Client: One phenylalanine stands out at this site, a large aromatic side chain presented on a helix, with an arginine close by on the same helix. The target is a GIY-YIG domain-containing protein from Thalassovita, and the binder is a 69-residue minibinder.
Target sequence: MKHEDRKAAINAYKDRDPAQGIFAIRCPSEGVIWVGSTKDLDKIKNRIWFTLRMGTTPQKDLQRAWNSQGEDGFEFEELERFDADLIDLAQRRMRKERRDYWLEKFAARPF
Starting binder: DYSFLYRLSNEELERFIRRAIRRLARRRSGRARSKARRLYKALRAVLSATSEDRRELALDAIADILAEN

Computed backbone of the complex, before any changes:
Amino acid sequence: MKHEDRKAAINAYKDRDPAQGIFAIRCPSEGVIWVGSTKDLDKIKNRIWFTLRMGTTPQKDLQRAWNSQGEDGFEFEELERFDADLIDLAQRRMRKERRDYWLEKFAARPF
Amino acid sequence: DYSFLYRLSNEELERFIRRAIRRLARRRSGRARSKARRLYKALRAVLSATSEDRRELALDAIADILAEN
């Protein structure tokens, strides 16, 4: 593959819409689950872990659990990945509806 | 929403965020104090970032904090 073809393919990949969906953060030792929605499933774990390491997470209970149990005590799970072919308005509606479904299913705290 | 943050120089960003922190300090509430403290930490993370990936993560954190109610 030519260098220019590889560069073009990389740029096309970077320009694609990110996958939206629902995620969970688990602290197994405390039996607590947080559920949230995101417009970018591929980046959300790294963003959350970065803010937890920095101590700037707005959810005080989540930050306290992290400070107490440490990074090794936490798990990230993708719960649902939406169909990328859906228009954004439909995915925005699904982010609300599917988050509420998973919150109830797990008796989870909102992220 | 906060995409302009990614186009600011470090000097412009620092001025912008310190102004936001001063506005929060005038409110004298625990919530405003917490938000200001978190903004300052994220600003320091941007200014000390050693890679573009870490800089982007720190800027994402600033944007998230600014977007809070």
How does the binder meet that phenylalanine?

Consultant: It is the target's Phe50, and the binder's helix 4 covers it with Leu57 and Ala58. Leu57 also lies against the target's Arg47, which forms salt bridges with binder Asp60 and Asp64. Binder Glu56 pairs with target Lys43. From helix 3, Arg38 rests on target Thr56 and Pro58, Lys41 on Thr56, and Ala42 on Met54. Every structure and every binding verdict here comes from computation; none has been measured. I call the best design so far the parent, and at the outset that is the starting binder.

Client: Take the mutant Lys41Gly/Asp64Asn. Lys41 touches Thr56, and Asp64 holds Arg47 through charge. What happens?

Consultant: It is expected to reduce affinity greatly, so the parent stays. The model finds no reliable placement for either new residue. A likely factor is that asparagine, being neutral, cannot replace the salt bridge to Arg47, though glycine also strips away the side chain at 41.

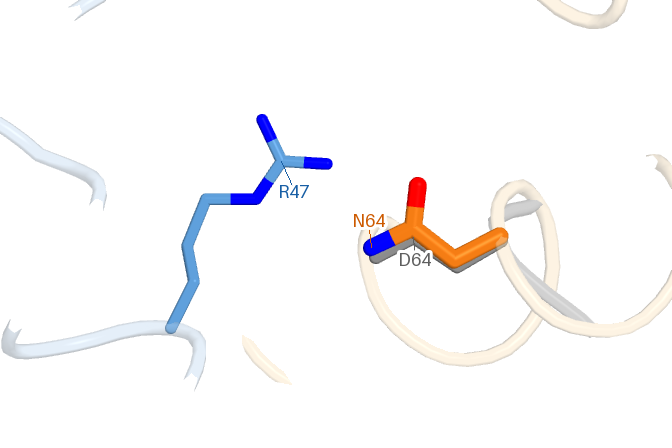
Asp64Asn beside the target's Arg47, with the old side chain in gray, the new one in orange and the target residue in blue, the mutant laid onto the parent's pose. Throughout, dashed lines are the polar contacts of just the one model drawn; only those that persist from model to model count as bonds in the text.

Client: What about Ala61Thr/Asp64Val? Ala61, on helix 4, only grazes Thr51 and Met54, while Asp64 again pairs with Arg47.

Consultant: The pair is predicted to be very damaging, and the parent is unchanged. Neither residue settles into a trustworthy position. Valine carries no charge, so the loss of attraction to Arg47 probably contributes; the share due to Ala61Thr can't be separated.

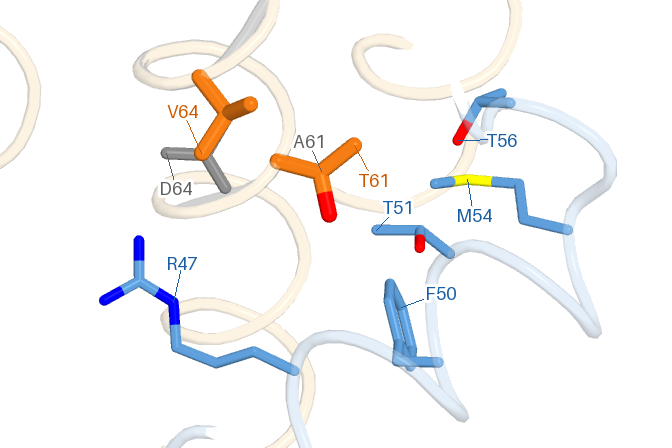
Ala61Thr and Asp64Val near the target's Arg47, Phe50, Thr51, Met54 and Thr56, with the mutant laid onto the parent's pose.

Client: Then Leu57Ser/Asp64Trp. Leu57 covers Phe50 and Arg47, and Asp64 makes its salt bridge. Could a large aromatic serve better at 64?

Consultant: A large predicted loss follows, and the starting binder remains the parent. No dependable pose emerges. Serine is small and polar, so it probably offers Phe50 much less greasy surface than leucine does. Tryptophan also lacks the charge of Asp64, and the two effects arrive together.

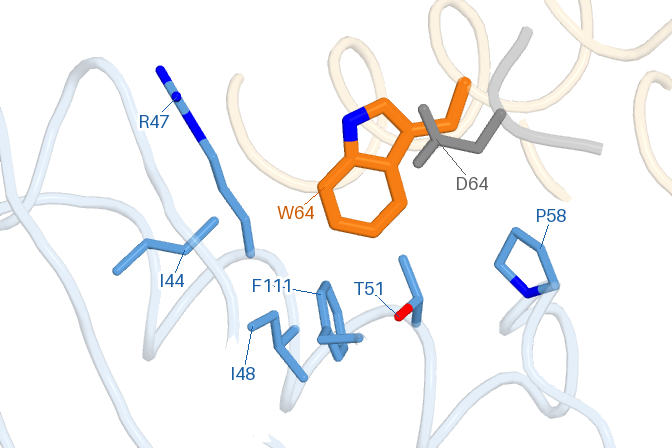
Asp64Trp near the target's Arg47, Thr51, Pro58 and Phe111.

Client: Suppose the aromatics go in higher up helix 4, as Arg54Trp/Leu57Tyr. Arg54 just brushes Phe50, and Leu57 sits on Phe50 and Arg47.

Consultant: This mutant is expected to be a much weaker binder, and it is not carried forward. The prediction gives no firm placement for either ring. One plausible reason is bulk: two large side chains may crowd a surface that leucine fits.

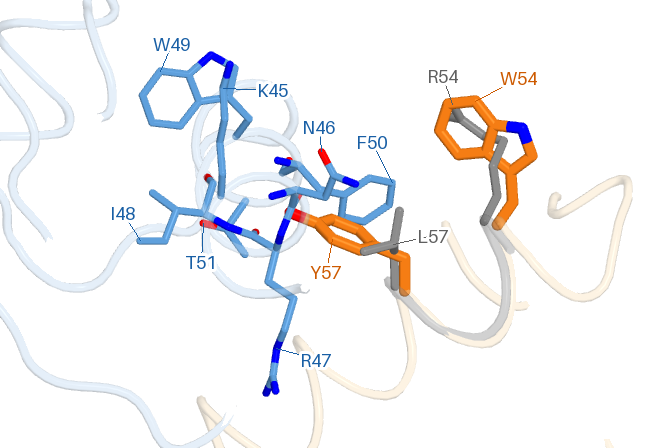
Arg54Trp and Leu57Tyr near the target's Arg47, Phe50 and Thr51, with the mutant laid onto the parent's pose.

Client: Something gentler, then: Arg38Lys/Glu68Gln. Arg38 lies on Thr56 and Pro58, and Glu68, in the loop at the binder's end, skims Pro58.

Consultant: Gentle or not, it is predicted to be severely harmful, and the parent holds. Neither residue keeps a pose worth trusting. Lysine preserves the positive charge at 38, so charge there can't be the explanation, and the contacts don't show which mutation matters.

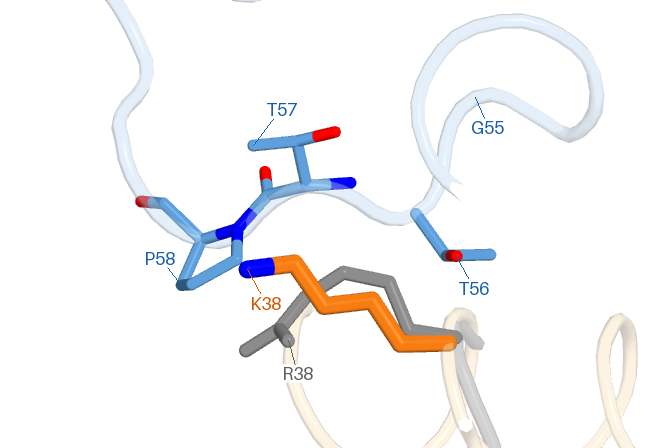
Arg38Lys near the target's Gly55, Thr56 and Pro58, with the mutant laid onto the parent's pose.

Client: Ala42Val/Glu68Asp keeps the character of both residues. Ala42 touches Met54 from helix 3, and Glu68 skims Pro58.

Consultant: Affinity is nonetheless expected to drop sharply, so the parent stays. Here the binder does find a pose, but a shifted one. Val42 moves from Met54 to Thr56, and Asp68 now rests on Pro58. Lys41 hydrogen-bonds to the backbone of Met54, and Arg54 and Ala61 both reach Phe50, while Arg38 loses Pro58. With more contacts gained than lost, the interface doesn't explain the verdict.

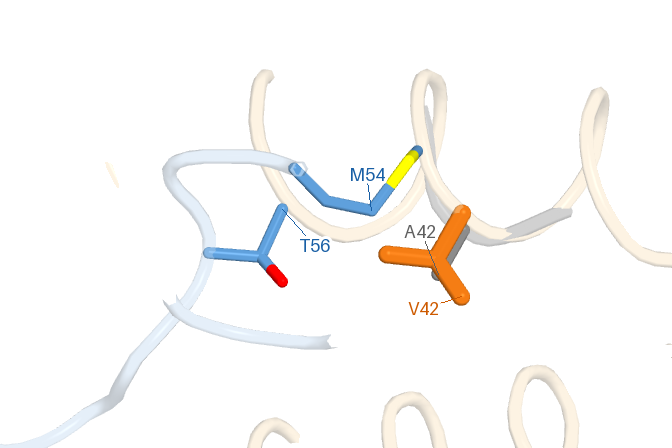
Ala42Val near the target's Met54 and Thr56, with the old binder laid onto the new pose.

Client: Back to helix 4 with Arg54Lys/Leu57Phe. Arg54 grazes Phe50, and Leu57 covers Phe50 and Arg47. Wouldn't a phenylalanine stack well on Phe50?

Consultant: The idea is reasonable, but the mutant is predicted to be strongly damaging and is dropped. The model can't place either residue with confidence. Phenylalanine is as greasy as leucine but larger, so its size may be the difficulty, although Arg54Lys changes at the same time.

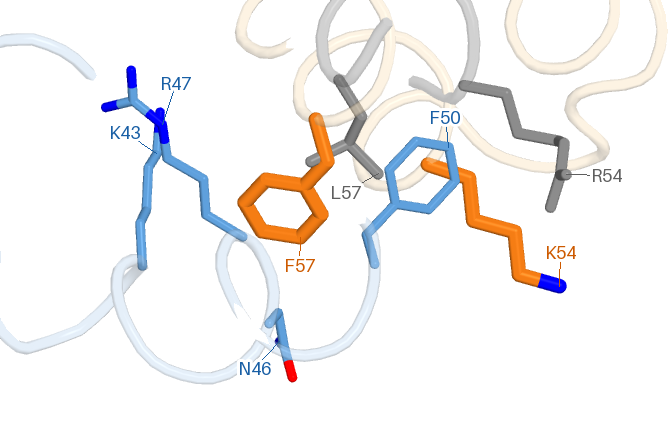
Arg54Lys and Leu57Phe near the target's Lys43, Asn46, Arg47 and Phe50.

Client: Does Leu57Phe fare differently beside another partner, as in Lys41Leu/Leu57Phe? Lys41 rests on Thr56, and Leu57 on Phe50 and Arg47.

Consultant: No, this too is a large predicted loss, and the starting binder is still the parent. Again there is no reliable pose. The bulk of Phe57 remains a fair suspect, having now failed with two different partners, but Lys41Leu could share the blame.

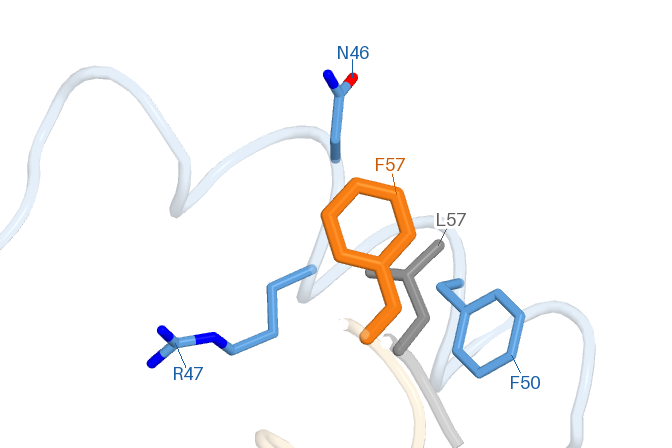
Leu57Phe near the target's Asn46, Arg47 and Phe50.

Client: Next, Ala36Ile/Ala42Leu, both on helix 3. Ala36 has no steady contact with the target, and Ala42 touches Met54.

Consultant: This one is expected to enhance affinity, and it becomes the new parent. Leu42 now lies on Thr56, and Arg54 gains a contact with Phe50; Ile36 still touches nothing on the target. Leucine's larger nonpolar surface may help at 42. Yet Val42 reached Thr56 as well, in a mutant that fell, so the contact alone doesn't account for the gain.

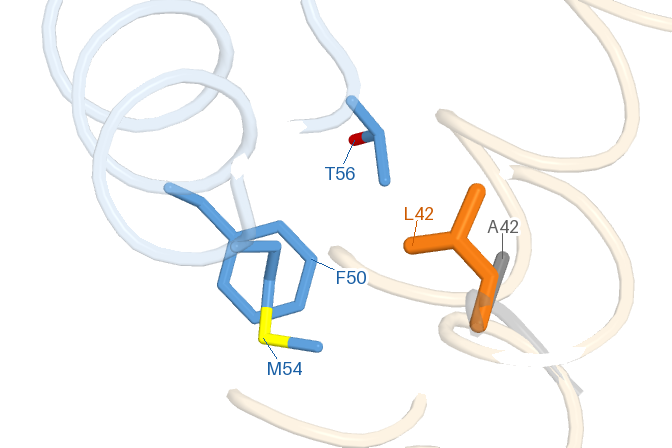
Ala42Leu near the target's Phe50, Met54 and Thr56, with the old binder laid onto the new pose.

Client: On that parent, try Glu52Asn/Glu68Gln. Glu52, on helix 4, has no steady target contact, and Glu68 grazes Pro58.

Consultant: The mutant is predicted to be very harmful, and the parent with Ile36 and Leu42 stays. Asn52 still touches nothing steadily, and Gln68 still grazes Pro58. Both mutations remove a negative charge, but the contacts give no explanation for so large a fall.

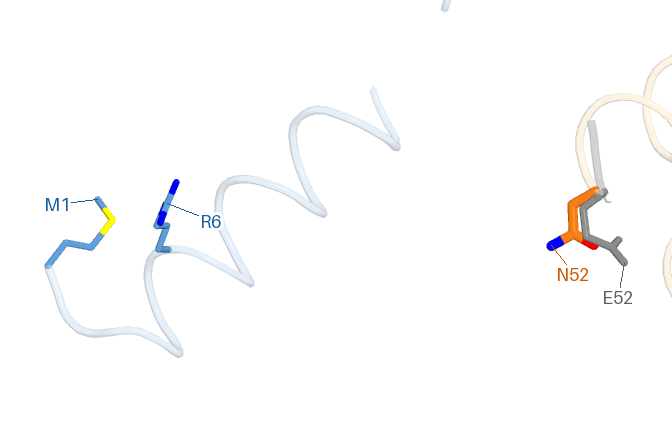
Glu52Asn near the target's Met1 and Arg6.

Client: Arg55Leu/Ala58Leu adds greasy bulk to helix 4. Arg55 makes no steady contact, and Ala58 sits against Phe50.

Consultant: That is expected to weaken binding greatly, so the parent is kept. Neither leucine gets a confident position. Ala58 is small and already next to Phe50, so a larger side chain there may simply not fit; Arg55Leu can't be ruled out as a cause.

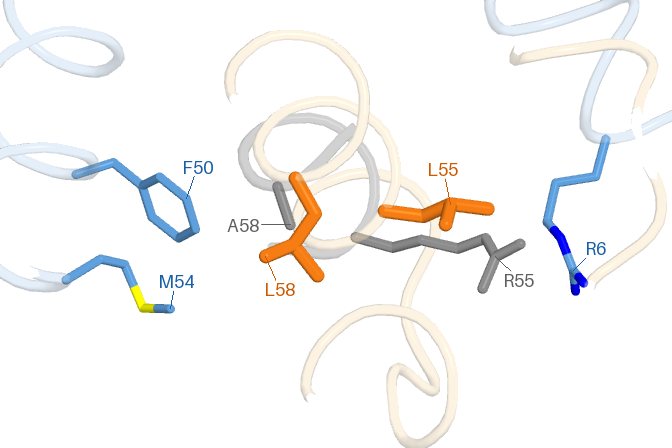
Arg55Leu and Ala58Leu near the target's Arg6, Phe50 and Met54.

Client: And polar side chains, as in Arg38Asn/Leu57Asn? In this parent Arg38 rests on Thr56, and Leu57 on Arg47 and Phe50.

Consultant: The pair is predicted to be badly damaging, and nothing is carried forward. Asn38 keeps Thr56, while Asn57 keeps Phe50 but loses Arg47. Asparagine is polar, probably a poor match for an aromatic ring that leucine covers well.

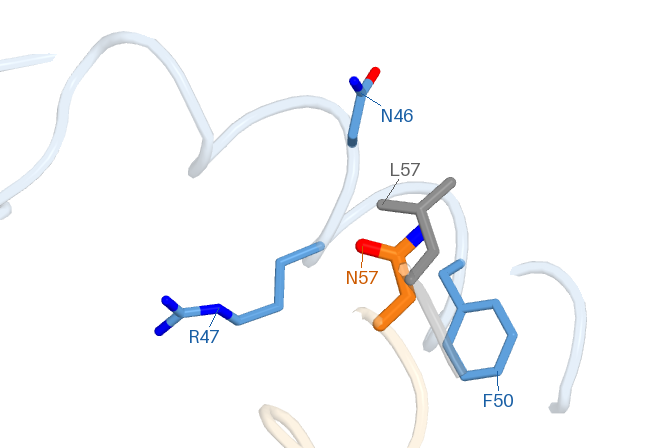
Leu57Asn near the target's Asn46, Arg47 and Phe50.

Client: Consider Lys41Arg/Asp60Tyr. Lys41 now hydrogen-bonds to the backbone of Met54 and rests on Thr56; Asp60 packs against Arg47 and forms a salt bridge with it.

Consultant: A much weaker binder is expected, and the parent survives. No trustworthy pose is found for either residue. Tyrosine has no negative charge to offer Arg47, which likely hurts, though Lys41Arg comes with it.

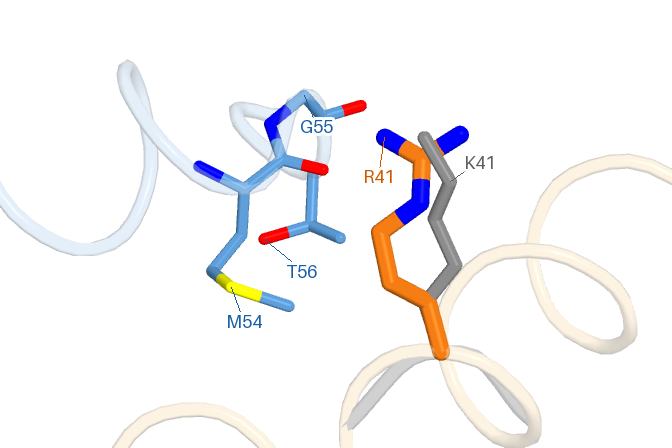
Lys41Arg near the target's Met54, Gly55 and Thr56, with the mutant laid onto the parent's pose.

Client: What of Tyr6Asp/Arg37Ser? Tyr6, on helix 1, has no steady contact, and Arg37, on helix 3, hydrogen-bonds to the backbone of Gly55.

Consultant: It is expected to reduce affinity, a clear loss but a smaller one than most so far, and the parent stays. Asp6 still touches nothing steadily, and Ser37 makes no steady contact either. Serine is much shorter than arginine, so the lost hydrogen bond is the likeliest cause.

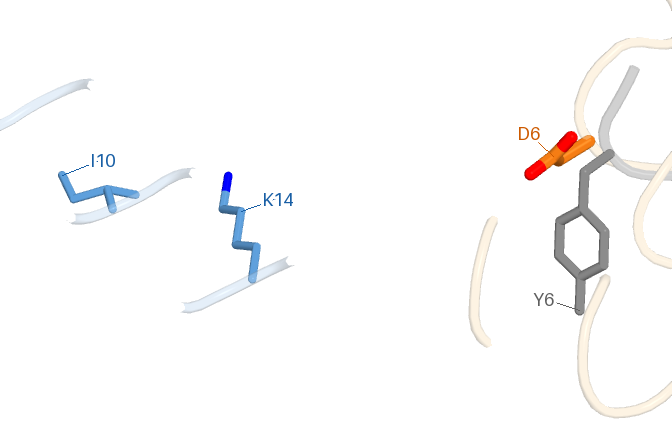
Tyr6Asp near the target's Ile10 and Lys14.

Client: Now Ser34Asp/Lys41Ile, both on helix 3. Ser34 has no steady contact, while Lys41 has its hydrogen bond to the Met54 backbone and its contact with Thr56.

Consultant: The mutant is predicted to be advantageous, a plain gain, and it becomes the parent. Ile41 gives up the hydrogen bond but covers both Met54 and Thr56, and Asp34 comes just within reach of Lys60. A nonpolar side chain probably suits Met54 better than a charged one, although the benefit can't be divided between the two mutations.

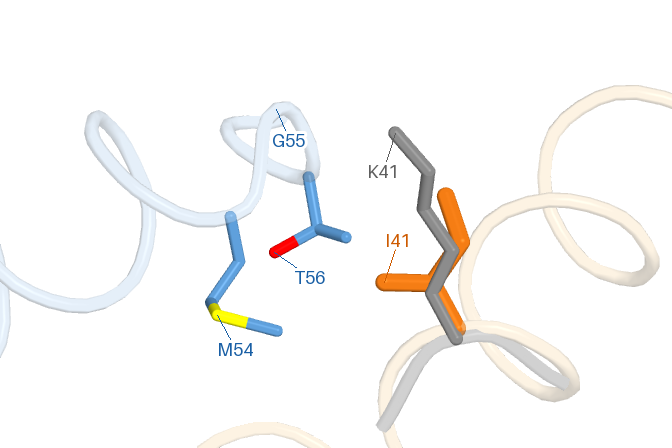
Lys41Ile near the target's Met54, Gly55 and Thr56.

Client: Glu11Ala/Ser29Thr sits away from all this. Glu11 is on helix 2, Ser29 is in a loop, and neither has a steady target contact.

Consultant: It is predicted to be tolerated, with essentially no change, so the parent is kept. Ala11 and Thr29 don't meet the target steadily either, which fits the neutral result.

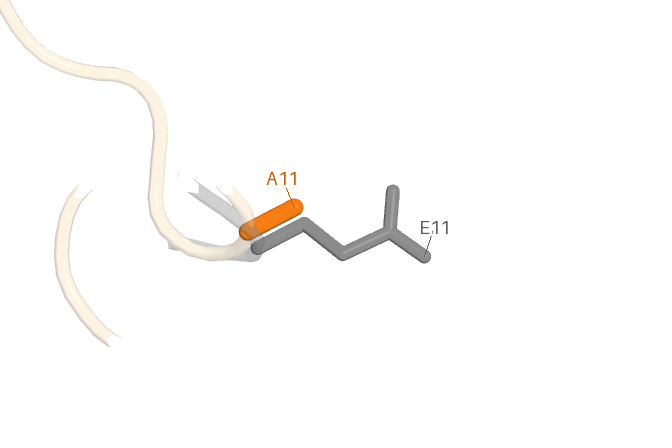
Glu11Ala, with no target residue close enough to be drawn.

Client: Then Ile41Thr/Ala58Phe. Ile41 covers Met54 and Thr56, and Ala58 lies on Phe50.

Consultant: A severe predicted loss, and the parent with Asp34 and Ile41 stands. The model commits to no pose for either residue. Phenylalanine is far larger than alanine and may crowd Phe50, while threonine is more polar than isoleucine; the two can't be told apart here.

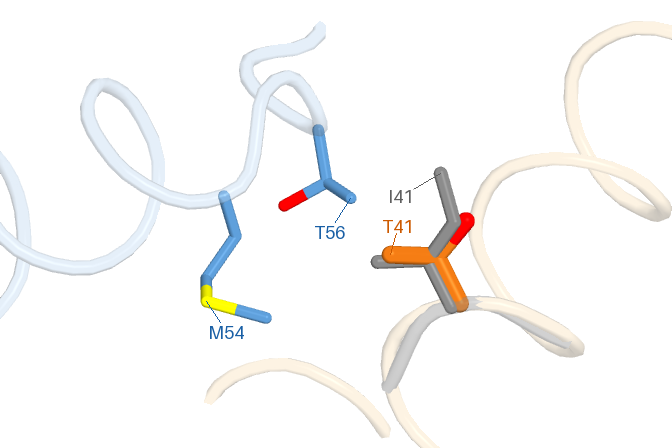
Ile41Thr near the target's Met54 and Thr56, with the mutant laid onto the parent's pose.

Client: So which design ends up best?

Consultant: The one carrying Ser34Asp/Ala36Ile/Lys41Ile/Ala42Leu, which is expected to be a far stronger binder than the starting design.
Final binder: DYSFLYRLSNEELERFIRRAIRRLARRRSGRARDKIRRLYILLRAVLSATSEDRRELALDAIADILAEN

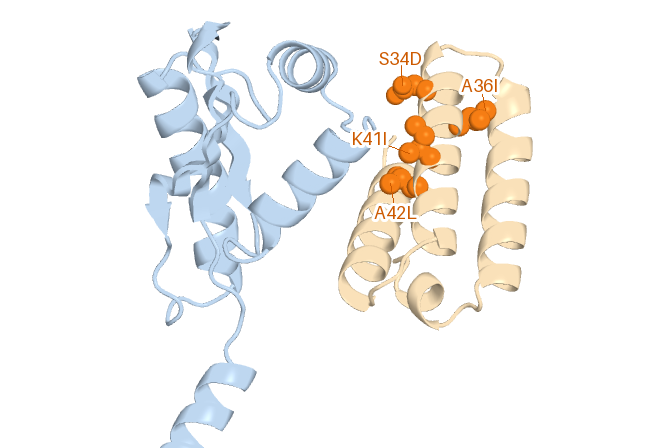
The whole final complex, with the target in pale blue, the binder in pale orange and the side chains that differ from the start as orange spheres.

Client: What does this target want from a binder?

Consultant: The predictions favor a greasy patch flanked by well-placed charge. On helix 4, leucine at 57 covers Phe50 and Arg47; serine, asparagine, tyrosine and phenylalanine all appear in failed mutants, always with a partner. Position 58 seems to need a small residue against Phe50, since leucine and phenylalanine both fail there, again in pairs. Asp60 should keep its negative charge for Arg47. Asp64 is best left alone too, as each of its three replacements falls, though the final interface shows the salt bridge only from Asp60.

On helix 3, nonpolar side chains at 41 and 42 suit Met54 and Thr56. Isoleucine at 41 and leucine at 42 each arrive in a winning pair, but leucine at 41 and valine at 42 sit in losing ones, so shape or company may matter as well as greasiness. Arg37 is worth keeping for its hydrogen bond to the Gly55 backbone, and Arg38 for its contacts with Thr56 and Pro58.

What to avoid is extra bulk over Phe50, polar replacements for Leu57 and the loss of negative charge facing Arg47. Changes at Glu68 also deserve caution: all three mutants that alter it fall, for reasons the contacts don't reveal.